Editing a minibinder against a putative transcriptional regulator

The target is a putative transcriptional regulator from Kangiellaceae.

Target sequence: MSNKALLGKRAEDLSNLIEQQTQPIFDSLGIIVPIKSCSTLLCLQEVAHSSLADIARKLEQSHQLVKQKLPKLIKLGLIKQQPDKEDKRRTLYSLTTKGISQTSKIQTYLAQSEQLVESISKDVGIDVFEAIDKAIKTMQEKTLWERYKGAP

Starting binder sequence: SIREVLRKMAEEYAIRVSRGESDEADEIGNEFLPAARRYAREVGNPEAFRIGLEMFVDFIEERQ

Modelled complex:
Amino acid sequence: MSNKALLGKRAEDLSNLIEQQTQPIFDSLGIIVPIKSCSTLLCLQEVAHSSLADIARKLEQSHQLVKQKLPKLIKLGLIKQQPDKEDKRRTLYSLTTKGISQTSKIQTYLAQSEQLVESISKDVGIDVFEAIDKAIKTMQEKTLWERYKGAP
Amino acid sequence: SIREVLRKMAEEYAIRVSRGESDEADEIGNEFLPAARRYAREVGNPEAFRIGLEMFVDFIEERQ
């Protein structure tokens, strides 16, 4: 892809590649958590007995996206649900013992993953994480719309 | 001390697991997490949480 105007597509391509290449690493470490659901489990590690709304708020994800992830996590035996005693129309979620073990494995991988990112940056010749982080921050300070209006 | 409290939680957890009391064991695990986080904050070392969690999980898996 040589067209710089397609930055959004290349960012998506990179994200998909990271997900695909992480899977065999998870397999080797015995992590059965879906890669896209790791943050949900880590959220419940932070705050036990959380509602769907609490999880969605903390993760800055839609209620629908979080709701889609929960059934598989329950099926895998990683989380369980129970009615909220204060409002039995709400459901509270918490980690099982298996879920706690899986979050520990995920955190060990995350501690190691910085070396993987550094290895990529070494091959590229620039700090890829820092470049992406700076791009995000500058876009938060000056939007694409503001740049479009001010373009010479 | 908080370290002794965490150790006793791990021991009680192991007892509940050995008796097949999975709901009670899960609750102890969910109580362990915030206690371990408080300890990590008190000692000023975020790695203490991860290490404590690994020790807890290793203790659990040794009894399986």
């Amino acid at each position: 892809m040589s067209n710089k105007a397609l930055l959004g597509k290349r960012a998506e391509d990179l994200s998909n590649l990271i997900e695909q290449q992480t899977q065999p690493i998870f397999d080797s470490l015995g992590i059965i958590v879906p890669i896209k659901s790791c943050s949900t489990l880590l959220c419940l590690q932070e705050v036990a007995h959380s509602s769907l709304a609490d999880i969605a708020r903390k993760l800055e994800q839609s209620h629908q996206l979080v709701k889609q992830k929960l059934p598989k996590l329950i099926k895998l035996g990683l989380i369980k649900q129970q009615p909220d005693k204060e409002d039995k129309r709400r459901t509270l979620y918490s980690l099982t013992t298996k879920g706690i073990s899986q979050t520990s494995k995920i955190q060990t991988y995350l501690a190691q993953s910085e070396q993987l990112v550094e290895s990529i940056s070494k091959d590229v010749g620039i700090d890829v994480f820092e470049a992406i982080d700076k791009a995000i921050k500058t876009m938060q300070e000056k939007t694409l719309w503001e740049r479009y209006k001010g373009a010479p | 001390s908080i370290r002794e409290v965490l150790r006793k939680m791990a021991e009680e957890y192991a007892i509940r697991v050995s008796r097949g009391e999975s709901d009670e064991a899960d609750e102890i695990g969910n109580e362990f997490l915030p206690a371990a986080r408080r300890y990590a904050r008190e000692v000023g070392n975020p790695e203490a949480f991860r290490i404590g969690l690994e020790m807890f999980v290793d203790f659990i898996e040794e009894r399986q």

All structures and outcomes here are computed predictions rather than measurements, and real binding may differ.

The first variant makes two edits to the binder, p.Tyr13Trp and p.Arg50Gln, and is a predicted gain over the start. In helix 1, Tyr13 rests against the target's Thr97; tryptophan keeps that contact and adds a hydrogen bond. In helix 3, both Arg50 and its replacement only graze the target around Gln107. This comparison cannot divide the credit. The variant becomes the incumbent, the best design so far, from which new variants are made and against which they are judged.

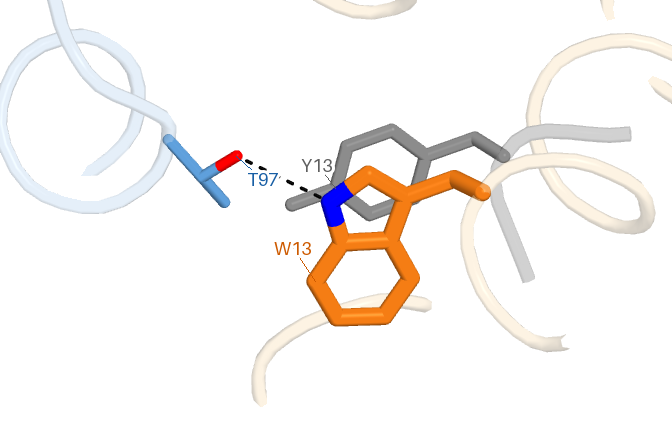
The binder edit p.Tyr13Trp beside target Thr97, with the old side chain in gray, the new one in orange and the target in blue. Dashes in these pictures mark polar contacts in a single prediction; the text goes by what most predictions agree on, which may be fewer bonds.

The edit p.Gly52Leu, in helix 3, is expected to help. Neither residue holds a steady contact with the target, so the interface offers no explanation. Leucine favors a helix more than glycine does and may steady the binder's own fold. Leu52 is carried forward.

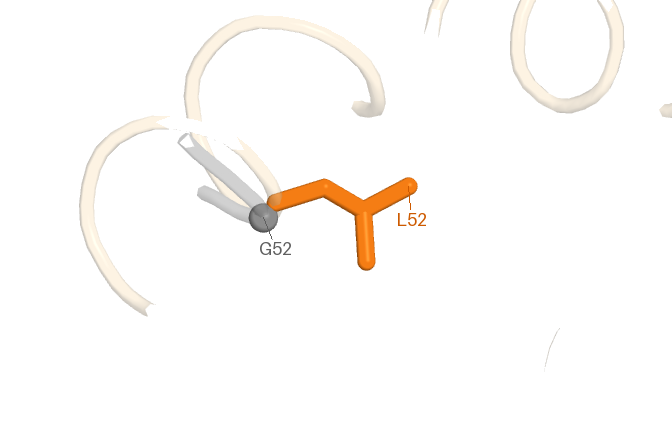
The site of p.Gly52Leu, with no target residue near enough to draw.

In helix 2, p.Gly29Ala is predicted to weaken binding. Gly29 brushes the target's Ile100, and alanine brushes both Ile100 and Thr97. The surfaces may lie too close here to fit even an added methyl group comfortably. The incumbent keeps glycine.

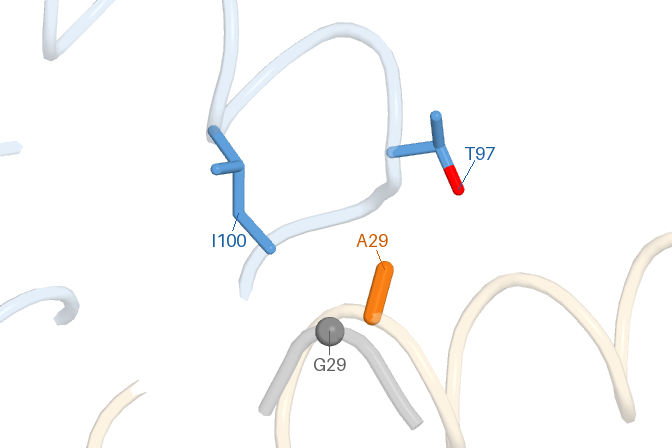
The edit p.Gly29Ala with target Thr97 and Ile100.

With p.Met55Ala, in helix 3, the result is a predicted gain. The position has no lasting contact with the target before or after, so any benefit is presumably indirect, perhaps through how the binder's helices fit together. Ala55 joins the incumbent.

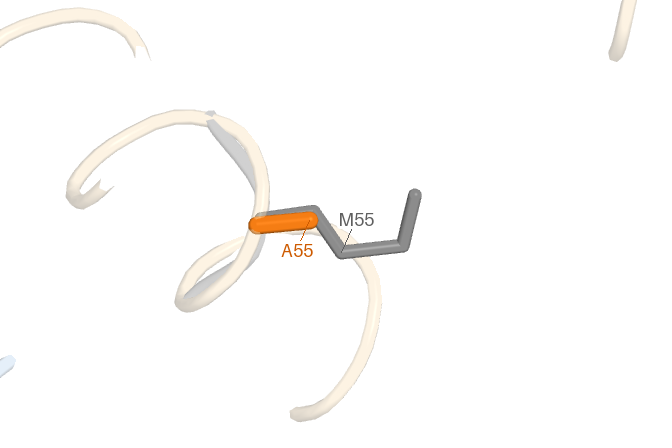
The site of p.Met55Ala, with no target residue in drawing range.

The edit p.Asn30Ile, in helix 2, brings a large predicted loss. Asn30 lies against the target's Ala48 and hydrogen-bonds to the backbone of its Leu95. Isoleucine touches target Ala48, His49 and Ser94, but its hydrocarbon side chain cannot make that bond. The binder's Gln50 also loses the packing it has by now gained against target Gln107. Wider contact seems a poor substitute for a well-placed amide, and Asn30 stays.

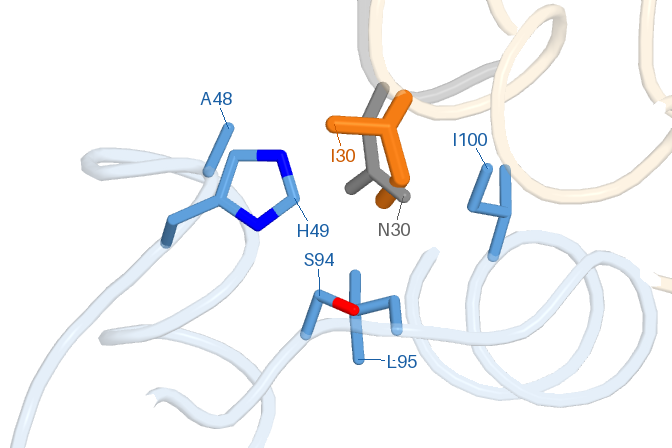
The edit p.Asn30Ile among target Ala48, His49, Ser94, Leu95 and Ile100.

Combining p.Gly29Ala with p.Gln50Arg is expected to hurt badly. In the incumbent, Gly29 skims target Ile100 and Gln50 leans on target Gln107. The variant cannot be placed on the target with confidence, so its contacts cannot be interpreted. Alanine alone gives a smaller predicted loss, which suggests that arginine adds to the harm. Neither edit is kept.

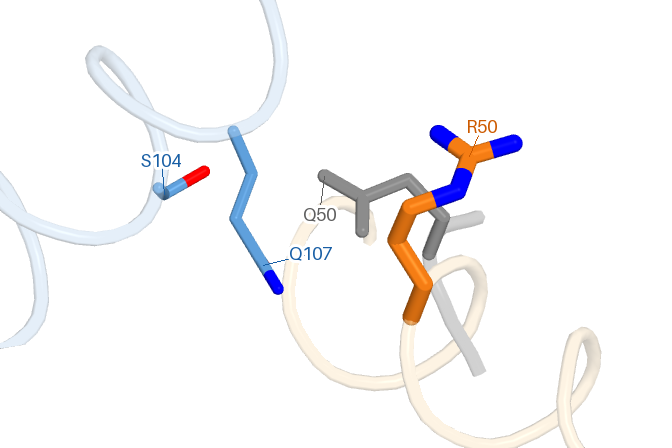
The edit p.Gln50Arg with target Ser104 and Gln107.

The helix 3 pair p.Ile60Lys and p.Glu61Gln is a predicted loss. Ile60 sits against target Thr97, while Glu61 forms a hydrogen bond with target Ser101 and a salt bridge with target Lys105. Neither replacement keeps a steady contact, and the binder's Glu27 loses its hydrogen bond to target His49. Removing a negative charge and adding a positive one near a target lysine is plausibly unfavorable, though the edits are not tested apart. The incumbent stands.

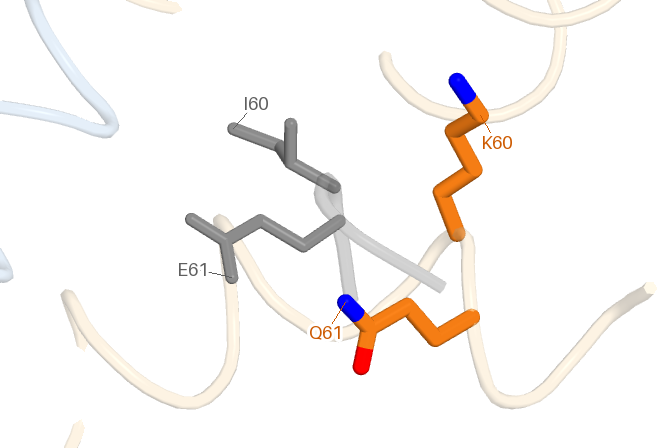
The edits p.Ile60Lys and p.Glu61Gln, with the old binder superimposed on the new pose and no target residue near enough to draw.

Next, p.Gly29Phe is predicted to weaken binding greatly. Where glycine just reaches target Ile100, the aromatic ring leaves the binder with no reliable placement. Together with the alanine result, this suggests a tight space in which the penalty grows with side chain size. Gly29 remains.

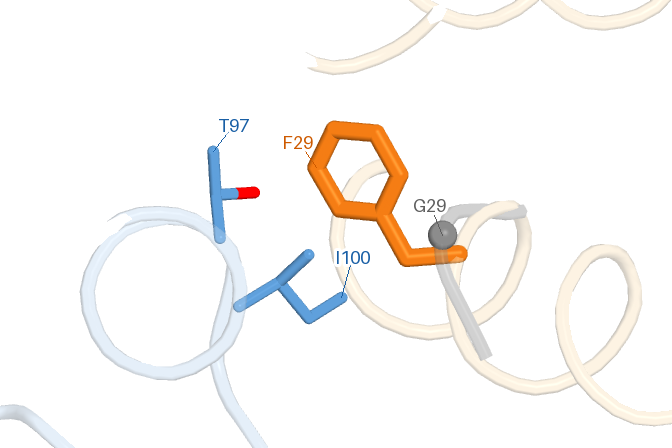
The edit p.Gly29Phe with target Thr97 and Ile100.

On its own, p.Gln50Arg gives a large predicted loss. Gln50 packs against target Gln107, whereas arginine hardly meets it, and the bond from binder Glu27 to target His49 disappears. Because this edit restores the starting residue, it isolates the value of glutamine in the current design. The shorter, neutral side chain may simply fit this spot better, and it is retained.

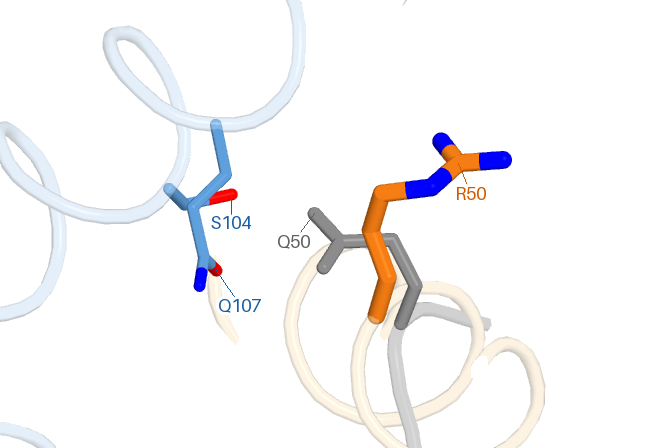
The edit p.Gln50Arg near target Ser104 and Gln107.

In helix 2, p.Arg37Asn is expected to hurt considerably. Arg37 hydrogen-bonds to target Gln45, while asparagine makes only glancing contact with target Gln45 and Glu46. Asparagine can form hydrogen bonds too, but it is probably too short here, and it lacks a positive charge to complement the glutamate. The edit is dropped.

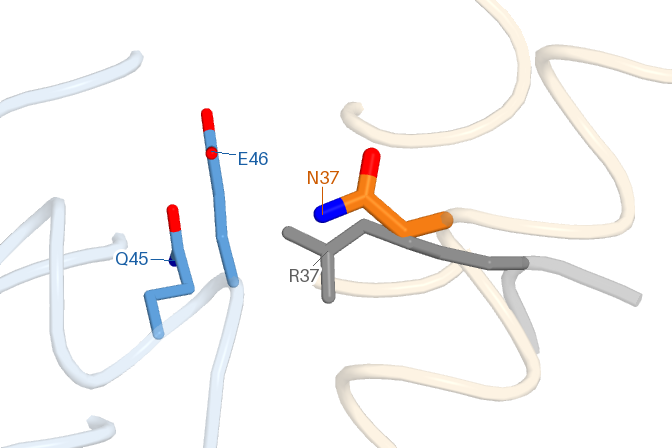
The edit p.Arg37Asn with target Gln45 and Glu46.

The edit p.Glu27Asp, also in helix 2, comes out as a predicted loss. Glu27 hydrogen-bonds to target His49; aspartate instead forms a salt bridge with target Lys80, and the binder's Arg37 loses its bond to target Gln45. The charge is unchanged, so the extra reach of glutamate seems to matter. Glu27 stays.

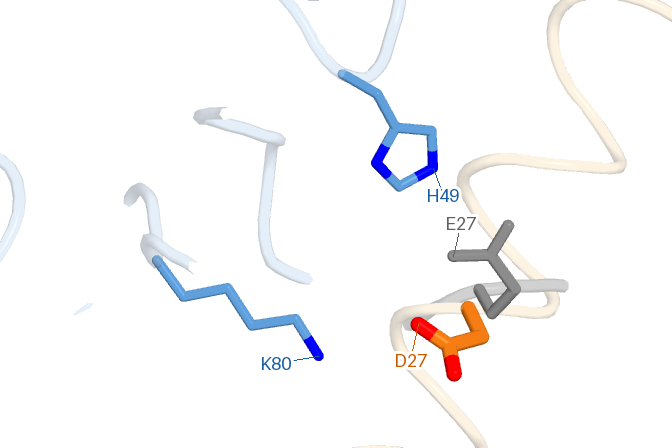
The edit p.Glu27Asp with target His49 and Lys80.

Together, p.Val17Ala in helix 1 and p.Pro34Val in helix 2 are predicted to strengthen binding. Neither position engages the target steadily in either design, so contacts do not account for the result. Proline interrupts a helix's backbone hydrogen bonding, and replacing it may steady helix 2, but the share of each edit is unknown. Both enter the incumbent.

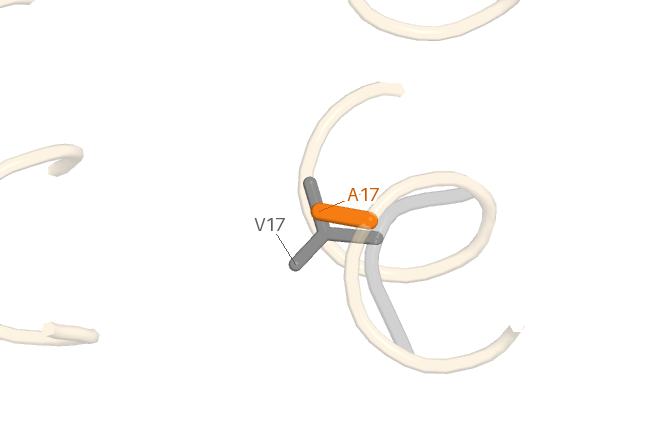
The site of p.Val17Ala, with no target residue close enough to show.

With p.Val57Ser, in helix 3, predicted binding is essentially unchanged. Valine rests on the target's Ser101 and Ser104, and serine trades that packing for a hydrogen bond to Ser101. On this small polar patch the two kinds of contact appear roughly interchangeable. The incumbent keeps Val57.

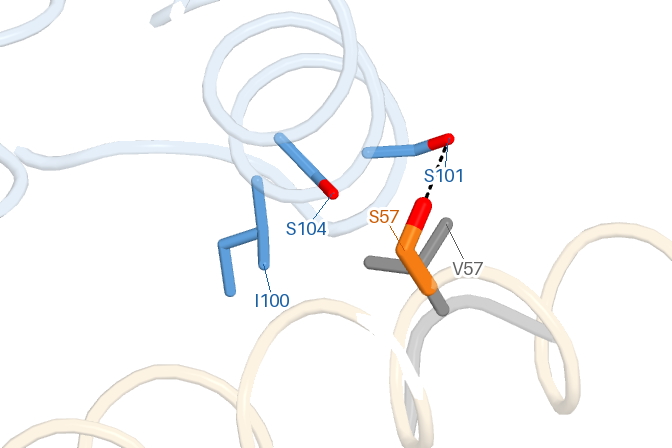
The edit p.Val57Ser with target Ile100, Ser101 and Ser104.

A variant carrying p.Leu53Asn and p.Ile60Tyr, both in helix 3, shows a large predicted loss. Leu53 lies against target Ser104, whereas asparagine hydrogen-bonds to target Gln107. Tyrosine preserves the contact of Ile60 with target Thr97, but the bond from binder Glu27 to target His49 is lost. Either the missing leucine packing or the bulkier ring could be responsible. Both edits are discarded.

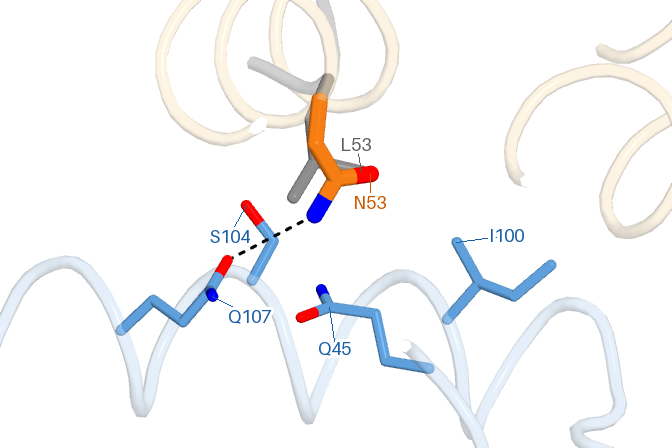
The edit p.Leu53Asn with target Gln45, Ile100, Ser104 and Gln107.

In helix 2, p.Asp26Ile is predicted to weaken binding sharply. Asp26 forms a salt bridge with target Lys80 and hydrogen-bonds to both the backbone and side chain of target Thr97. Like aspartate, isoleucine packs against target Lys80 and Thr96, but it makes none of the polar links. The carboxylate therefore appears to be what this site needs, and Asp26 is kept.

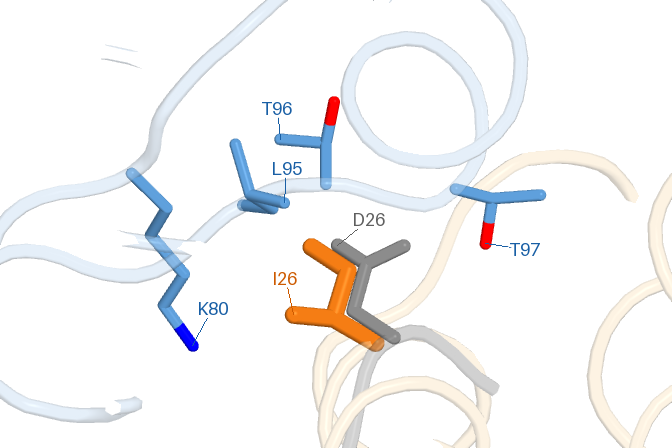
The edit p.Asp26Ile with target Lys80, Leu95, Thr96 and Thr97.

The helix 2 edits p.Asp23Glu and p.Leu33Lys are expected to hurt severely. In the incumbent, Asp23 makes a salt bridge with target Lys80, and Leu33 nestles against target Gln45 and Ile100. No trustworthy arrangement emerges for the variant. Placing a charged lysine against the nonpolar Ile100 is a plausible cause, but the longer acid at binder position 23 may also contribute. Neither is adopted.

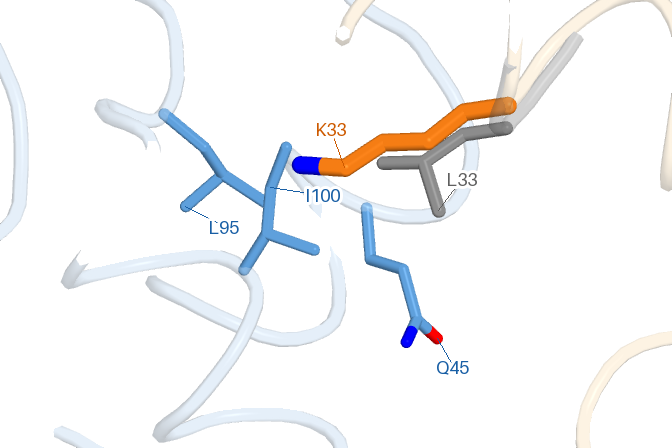
The edit p.Leu33Lys, with the variant superimposed on the earlier design's pose beside target Gln45, Leu95 and Ile100.

Pairing p.Leu53Tyr with p.Val57Asn produces a large predicted loss. Leu53 contacts target Ser104, while tyrosine spreads over target Gln45, Ile100, Thr103, Ser104 and Gln107 and hydrogen-bonds to the backbone of Ile100 and Ser104. Asn57 keeps valine's contacts with target Ser101 and Ser104 and adds a hydrogen bond to Ser101. These richer contacts do not explain the outcome. The ring may crowd the interface, or polar groups may be buried at a cost. The incumbent is unchanged.

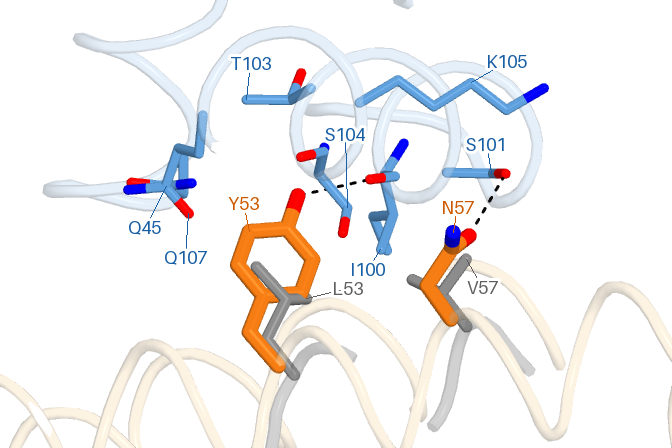
The edits p.Leu53Tyr and p.Val57Asn with target residues including Gln45, Ile100, Ser101, Ser104 and Gln107.

The edit p.Phe49Leu, in helix 3, is expected to hurt. Phe49 lies against target Gln45, but leucine finds no steady contact, and the binder's Leu53 also loses its packing on target Ser104. The larger ring probably supplies reach and helps seat this part of the helix. Phe49 stays.

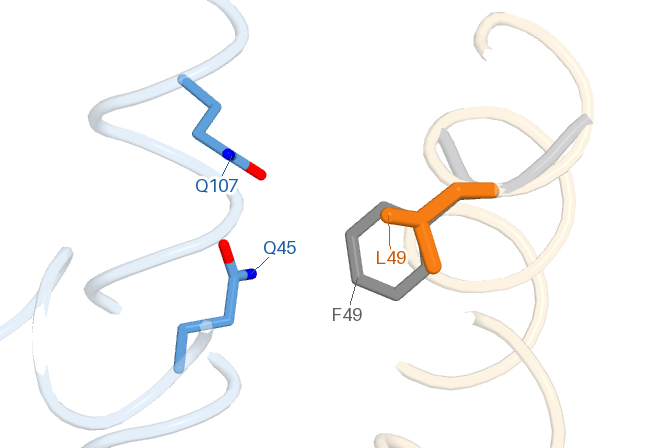
The edit p.Phe49Leu with target Gln45 and Gln107.

The best design overall carries p.Tyr13Trp, p.Val17Ala, p.Pro34Val, p.Arg50Gln, p.Gly52Leu and p.Met55Ala. It is a large predicted gain over the start, and its interface is modelled with confidence.

Final binder sequence: SIREVLRKMAEEWAIRASRGESDEADEIGNEFLVAARRYAREVGNPEAFQILLEAFVDFIEERQ

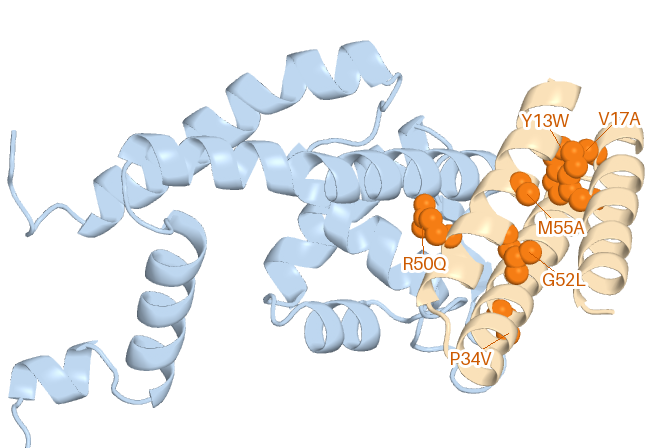
The whole final complex, with the target in pale blue, the binder in pale orange and side chains that differ from the start as orange spheres.

Against this target, the predictions favor a binder whose helix 2 presents polar side chains of particular length and charge: Asp26 for target Lys80 and Thr97, Glu27 for target His49, Asn30 for the backbone of target Leu95, and Arg37 for target Gln45. They also favor glycine at binder position 29, next to target Ile100. The binder's acidic Asp23 and nonpolar Leu33 complete this face, though they are tested only together.

On helix 3, the predictions favor aromatic Phe49 against target Gln45 and glutamine over arginine at binder position 50, although Gln50 is not among the final design's main contacts. Binder position 57 accepts valine or serine. Paired edits give less certain support for aliphatic Leu53 and Ile60, for acidic Glu61 facing target Lys105, and for Trp13 of helix 1 against target Thr97.

The changes to avoid are nonpolar replacements at binder positions 26 and 30, shorter side chains at 27 and 37, and added bulk at 29. More contacts alone do not ensure a predicted gain. Several of the gains come from positions with no steady target contact, so the predictions favor preserving the polar anchors while refining the helices that hold them.